# Changing an antibody Fv against ribosomal protein L30

A glutamate ends the chain of bacterial 50S ribosomal protein L30, placing two negative charges, side chain and terminus, at one edge of the site this antibody Fv covers. All structures and outcomes here are a model's predictions, with nothing measured at the bench.

Target: MTKTTTGKGMGKMVRVTQVRSAIGGTTRQRESLRGLGLRRIGASAIVQDNPANRGLIRRVQHLLAVEE

Starting Fv: VH: QVQLQQSGAELVKPGASVKLSCTPSGFSGLFLAIQWVKQRPEQGLEWIGRINLSNGDTKYDPKFQGKATITADTSSNTAYLQLSSLTSEDTAVYYCASRALYGGGDDDKIYWGQGTTVTVSS VL: DIEMTQSPSSLGVSVGEKVTMSCKSSQNLLDEINGVNGLAWYQQKPGQSPKLLIYWASLRDSGVPDRFTGTGSGTDFTLTISSVKAEDLAVYYCQQHYSTTRTFGAGTKLELK

Binder residues are marked VH or VL, and unmarked residues are the target's. Numbering runs sequentially along each chain. Each step is compared with the current lead, the best design so far.

## VL V36Q and Y55D

What is the predicted binding outcome of VL V36Q with Y55D?

Result: A reduction. In the starting design, VL Val36 in CDR-L1 rests on Met13, and framework VL Tyr55 packs against and hydrogen-bonds to Lys12. The variant cannot be placed reliably. Aspartate suits lysine's charge, but both changes give up nonpolar surface, which may matter more.

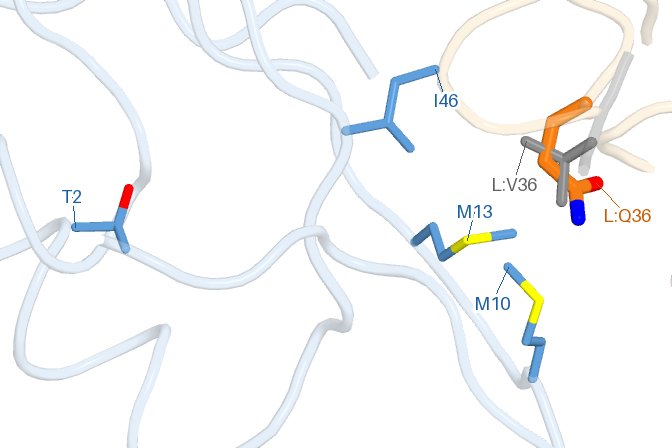
VL V36Q near Met13 and Ile46, with the old side chain gray, the new one orange and target residues blue. In every panel, a dashed line is a polar contact in that particular model; some don't hold up in repeat predictions, and the text doesn't count them.

## VH L30I and N52S

Compared with the current lead, do VH L30I and N52S improve predicted binding?

Result: Yes, greatly. In CDR-H1, VH Leu30 lies against Ile57 and Gln61, whereas isoleucine meets Arg54 and Ile57. In CDR-H2, VH Ser52 keeps asparagine's hydrogen bond to the Leu64 backbone and its contact with Ala65. VH Leu32 also reaches Glu67. A branched side chain on the helix and a smaller one by the strand may fit more snugly, though their shares cannot be separated. Both are carried forward.

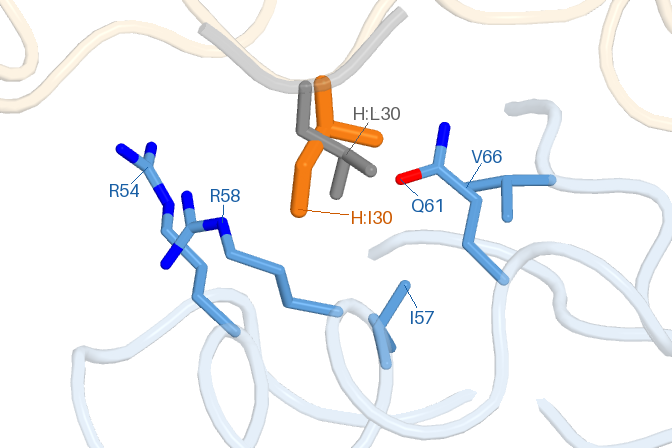
VH L30I beside Arg54, Ile57 and Gln61.

## VL N34L and L59N

True or false: VL N34L with L59N would boost predicted affinity.

Result: False; it falls sharply. VL Asn34 touches Met13 and hydrogen-bonds to the Ile46 backbone, while VL Leu59 in CDR-L2 leans on Lys12. No dependable pose emerges after the swap. Leucine's side chain cannot hydrogen-bond, and asparagine probably covers lysine's hydrocarbon stem poorly.

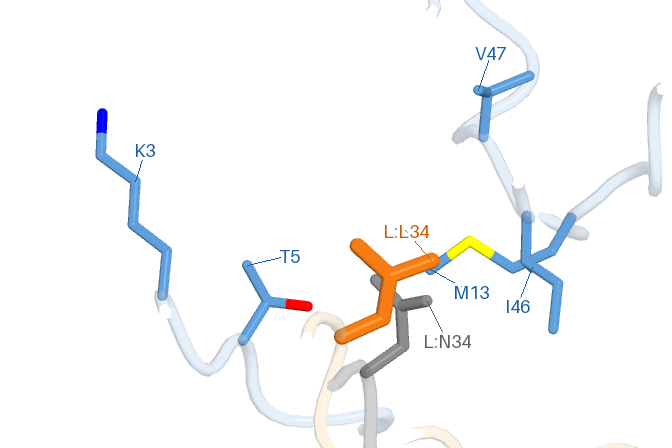
VL N34L near Met13 and Ile46.

## VH R50N and VL T100K

How does modelled binding respond to VH R50N with VL T100K?

Result: A large reduction. VH Arg50 forms a salt bridge with Glu67, and VL Thr100 in CDR-L3 only grazes Arg15, Glu67 and their neighbors. The variant's placement is uncertain. Asparagine cannot replace the charge pairing, and lysine may be repelled by Arg15.

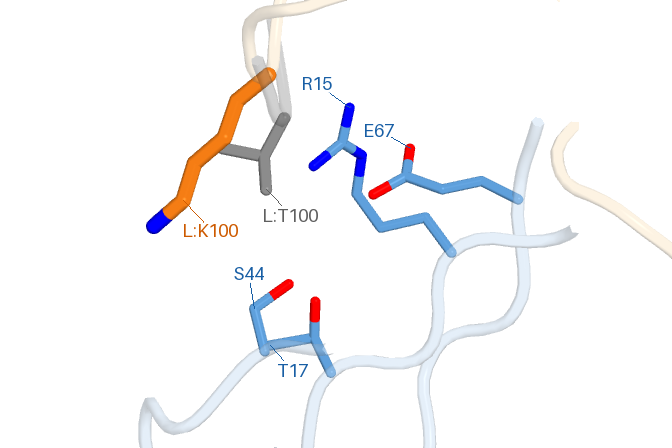
VL T100K near Arg15 and Glu67.

## VH I30S and G103L

Is the VH I30S and G103L version predicted to bind better than the current lead?

Result: No, far worse. VH Ile30 covers Arg54 and Ile57, and VH Gly103 in CDR-H3 just brushes Arg54. The model finds no convincing complex. Serine likely leaves the helix uncovered, while leucine could crowd or stiffen the loop.

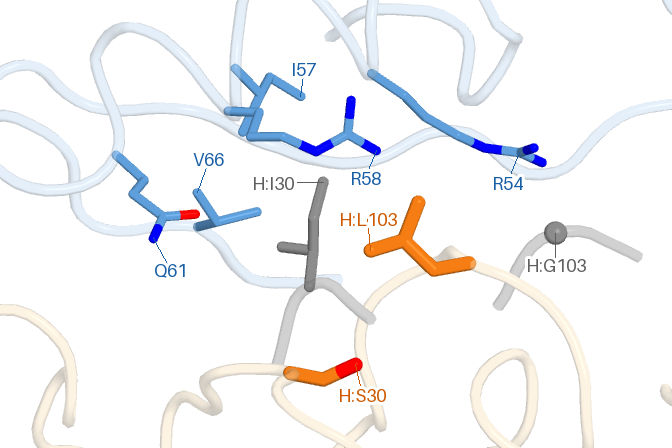
VH I30S and G103L with Arg54, Ile57 and Arg58.

## VH F31Y and D57I

True or false: VH F31Y with D57I would raise computed affinity.

Result: False; it drops steeply. VH Phe31 hardly meets Gln61, but VH Asp57 touches Val19 and pairs with Arg20 in the current lead. With no trustworthy pose to inspect, the missing negative charge is a plausible cause, though the added hydroxyl may contribute.

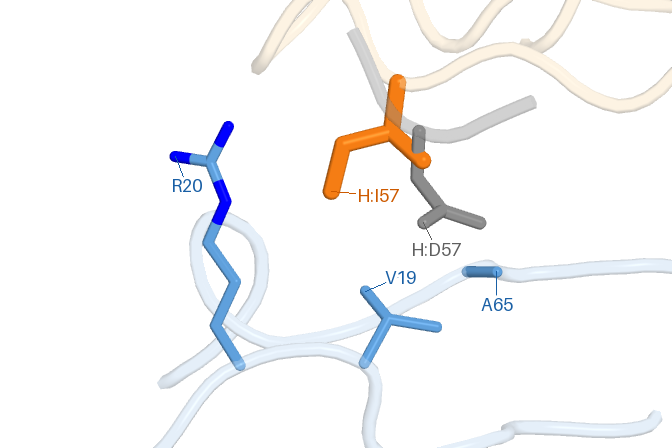
VH D57I beside Val19 and Arg20.

## VL N34M and T100V

What is the expected effect on binding of VL N34M with T100V?

Result: A large reduction. VL Met34 touches Ile46 but lacks asparagine's backbone hydrogen bond and Met13 contact. VL Val100 meets the charged Glu67, which threonine only skims, and the contacts around Lys12 rearrange. Both nonpolar replacements of VL Asn34 fare badly, suggesting its amide matters, although neither comes alone.

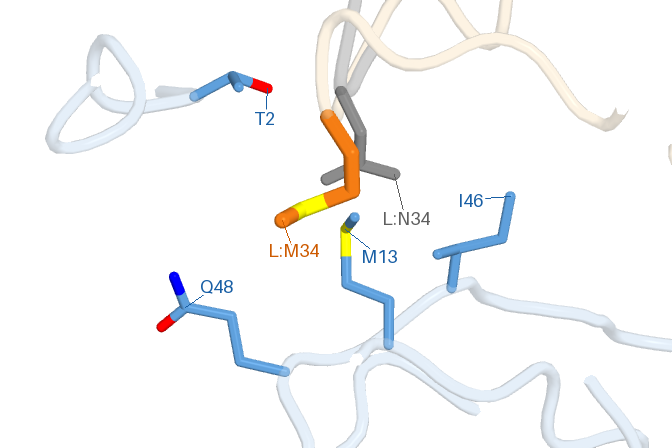
VL N34M near Met13 and Ile46.

## VL T101P

Against the current lead, does VL T101P improve modelled binding?

Result: Yes, it improves. Neither threonine nor proline here has a lasting contact with the target. Nearby VL His97 gains a backbone hydrogen bond to Arg15, while VL Val36 slips off Met13. Proline restricts the backbone and may hold CDR-L3 in a useful shape. The change is kept.

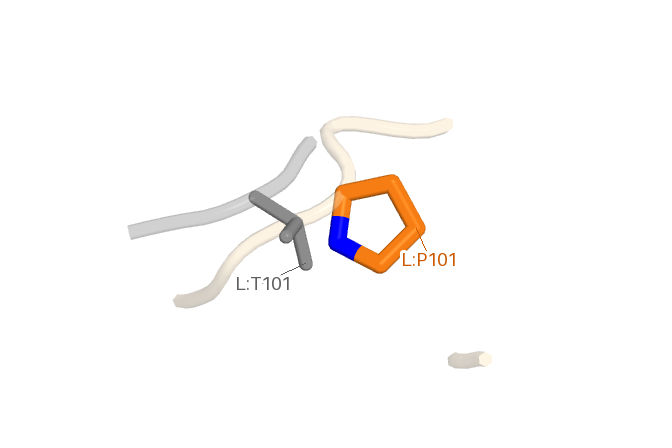
VL T101P, with no target residue close enough to draw.

## VH G29F

True or false: VH G29F would increase predicted affinity.

Result: False; it declines sharply. VH Gly29 lies at the edge of Arg58, and phenylalanine finds no steady partner. VH Ile30 loses Ile57, VH Leu32 loses Glu67, and the Glu68 salt bridge passes from VH Arg99 to VL Arg102. The bulky ring probably distorts CDR-H1.

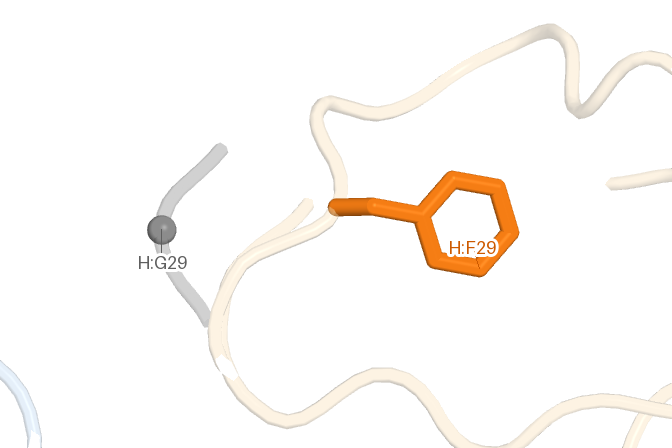
VH G29F, with the old binder laid onto the new pose and no target residue within drawing range.

## VH S54R and VL D31R

What happens to computed binding with VH S54R and VL D31R?

Result: A large reduction. VH Ser54 hydrogen-bonds to the Gln61 backbone, and VL Asp31 sits against Ile46. The variant has no reliable pose. Long, positive side chains may be too large for these close contacts and unwelcome on an arginine-rich target.

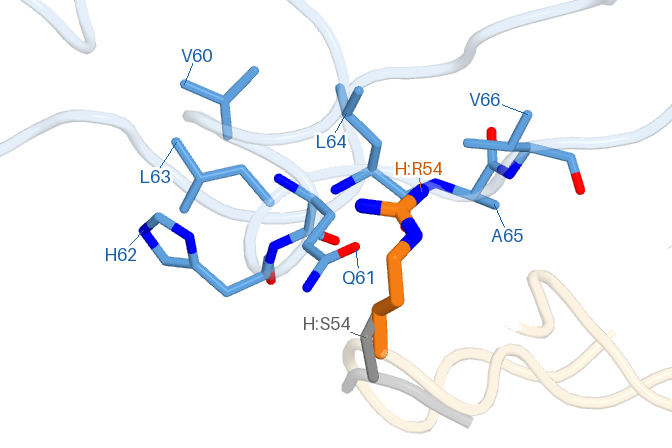
VH S54R near Gln61, His62 and Leu64, with the variant laid onto the earlier design's pose.

## VL V36I and L59Y

Do VL V36I and L59Y give better predicted binding than the current lead?

Result: No, it declines. Valine and isoleucine alike barely reach Ile46, while VL Tyr59 loses leucine's contact with Lys12. That loss seems the likelier cause, and a new backbone hydrogen bond from VH Tyr102 to Arg54 does not make up for it.

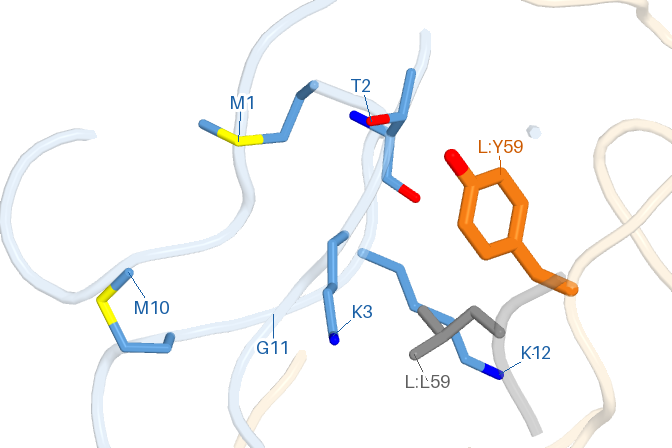
VL L59Y near Met10, Gly11 and Lys12.

## VH D108S and I110Q

True or false: VH D108S with I110Q would boost modelled affinity.

Result: True, it goes up. In CDR-H3, VH Asp108 pairs with Lys12 but sits near the like-charged Asp49. Serine gives up the salt bridge and hydrogen-bonds to Asp49. VH Gln110 hydrogen-bonds to Glu68, which isoleucine scarcely touches. Neutral donors appear to suit these acids, though neither change is tested alone. Both join the current lead.

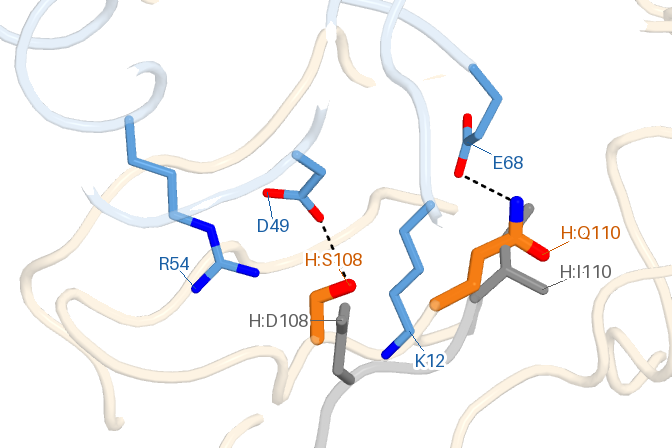
VH D108S and I110Q with Lys12, Asp49 and Glu68.

## VH G29E and D57Y

What is the predicted binding outcome of VH G29E with D57Y?

Result: A reduction. VH Glu29 turns a glancing contact with Arg58 into a salt bridge, and VH Tyr57 touches Val19 as aspartate does. However, VH Ile30 leaves Arg58, and VH Ser52 loses both Leu64 and Ala65. The new charge pair apparently cannot repay a loosened hold on the strand.

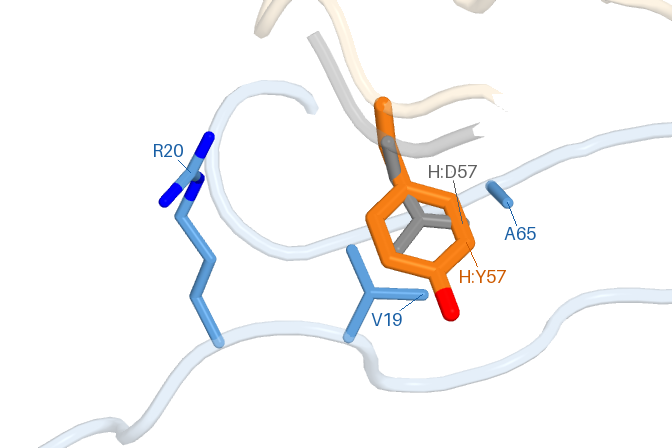
VH D57Y beside Val19, Arg20 and Ala65.

## VH D106E and D107E

Relative to the current lead, do VH D106E and D107E strengthen computed binding?

Result: No, it is on a par. The backbone hydrogen bond at VH 106 moves from Lys12 to Arg54, VH 107 stays peripheral, and VH Arg99 packs less against Glu68. This stretch of CDR-H3 seems to tolerate longer acids. The aspartates stay.

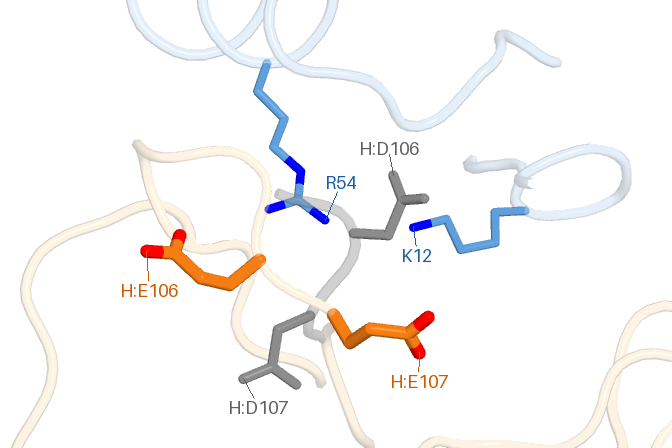
VH D106E and D107E near Lys12 and Arg54, with the old binder laid onto the new pose.

## VH S52W and R99H

True or false: VH S52W with R99H would lift expected affinity.

Result: False; it falls a long way. VH Ser52 fits against Leu64 and Ala65, and VH Arg99 forms a salt bridge with Glu68. The model cannot settle on a complex. Tryptophan is probably too big where serine and asparagine fit, and histidine is shorter than arginine and mostly uncharged.

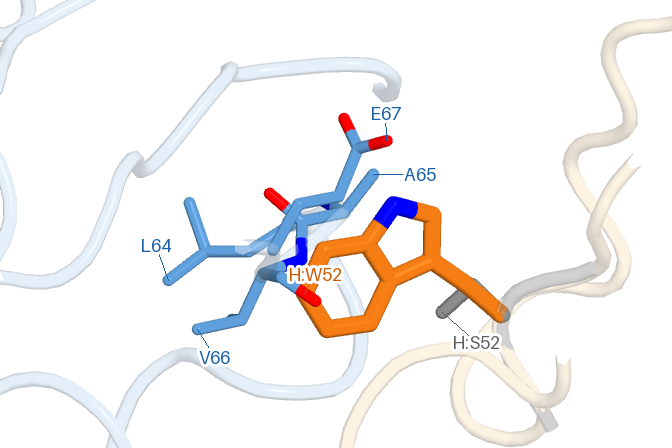
VH S52W beside Leu64, Ala65 and Val66, with the variant laid onto the earlier design's pose.

## VH G104Q

What does VH G104Q do to predicted binding?

Result: No meaningful shift. Glycine and glutamine both merely graze Pro51, so this CDR-H3 position appears to offer room but no partner. Glycine is retained.

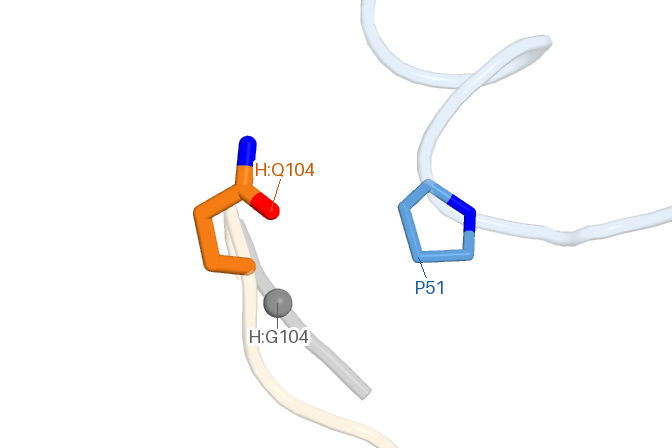
VH G104Q near Pro51.

## VH Y102G and VL R102K

Does the VH Y102G and VL R102K version beat the current lead in modelled binding?

Result: No, the two are comparable. VH Gly102 loses tyrosine's backbone hydrogen bond to Arg54. VL Lys102 keeps arginine's salt bridge with Glu67 without the like-charge approach to Arg15. VH Leu101 shifts from Arg54 to Val14 and Asp49, and VH Gln110 releases Glu68. Gains and losses may cancel, and neither change is kept.

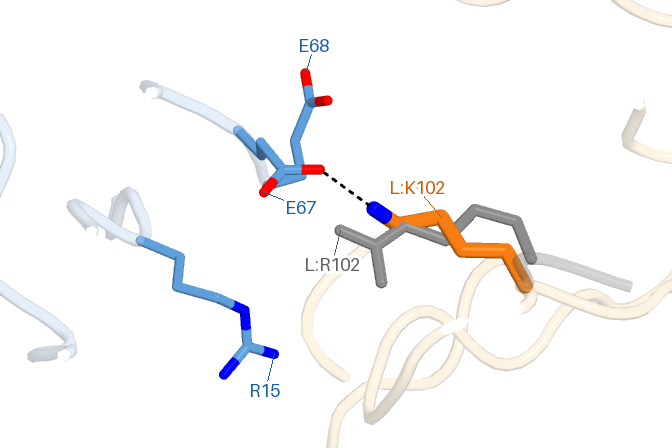
VL R102K with Arg15, Glu67 and Glu68.

## VL I33K

True or false: VL I33K would boost computed affinity.

Result: False; it stays level. Neither residue at this CDR-L1 position engages the target steadily, which probably explains the indifference. Isoleucine stays.

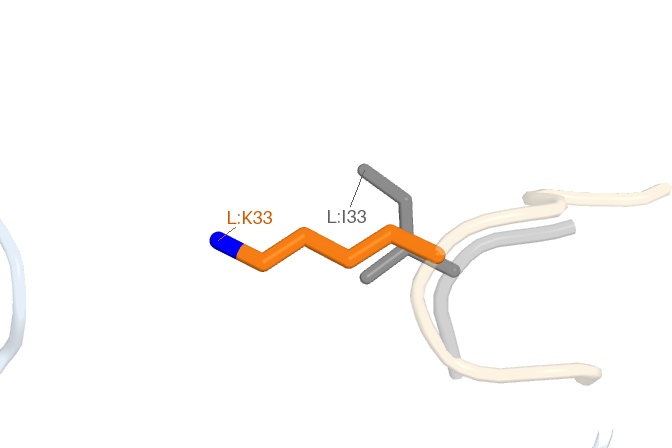
VL I33K, with no target residue near enough to show.

## The best design and what the target wants

The best design carries VH L30I, N52S, D108S and I110Q with VL T101P. Its interface is confidently modelled, and it is predicted to bind far better than the start.

Final Fv: VH: QVQLQQSGAELVKPGASVKLSCTPSGFSGIFLAIQWVKQRPEQGLEWIGRISLSNGDTKYDPKFQGKATITADTSSNTAYLQLSSLTSEDTAVYYCASRALYGGGDDSKQYWGQGTTVTVSS VL: DIEMTQSPSSLGVSVGEKVTMSCKSSQNLLDEINGVNGLAWYQQKPGQSPKLLIYWASLRDSGVPDRFTGTGSGTDFTLTISSVKAEDLAVYYCQQHYSTPRTFGAGTKLELK

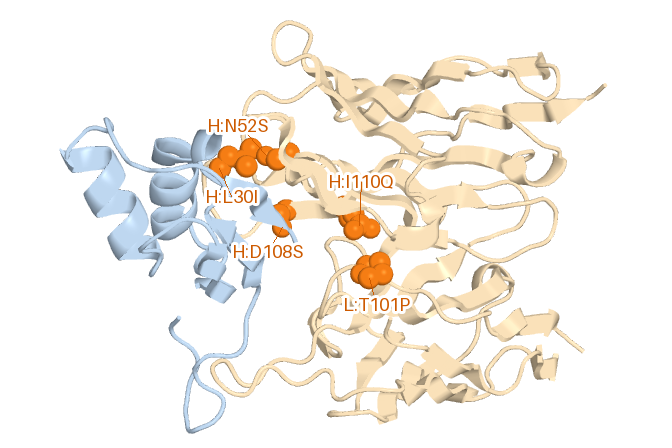
The whole final complex, with the target pale blue, the binder pale orange and the changed side chains as orange spheres.

The predictions favor a close fit along the target's last strand and the helix before it. VH Ala33 pairs backbone to backbone with Val66, while small polar side chains at VH 52, 54 and 55 bond to the backbone of Gln61, His62 and Leu64. A branched nonpolar residue at VH 30 covers Ile57.

At the acidic end, they favor positive partners: VH Arg50 and arginine or lysine at VL 102 for Glu67, and VH Arg99 for Glu68. Neutral donors at VH 108 and 110 suit Asp49 and Glu68. VL Trp56 and Asn34 cover the Met13 and Ile46 patch, VL Leu59 meets Lys12, and VL Pro101 seems to help indirectly.

The predictions disfavor bulk at VH 29, 52 and 54, nonpolar replacements for VL Asn34, and losing VH Asp57 or the arginines facing the terminal glutamates. Apart from VH G29F, these warnings rest on paired changes, so they apply less surely to any single position.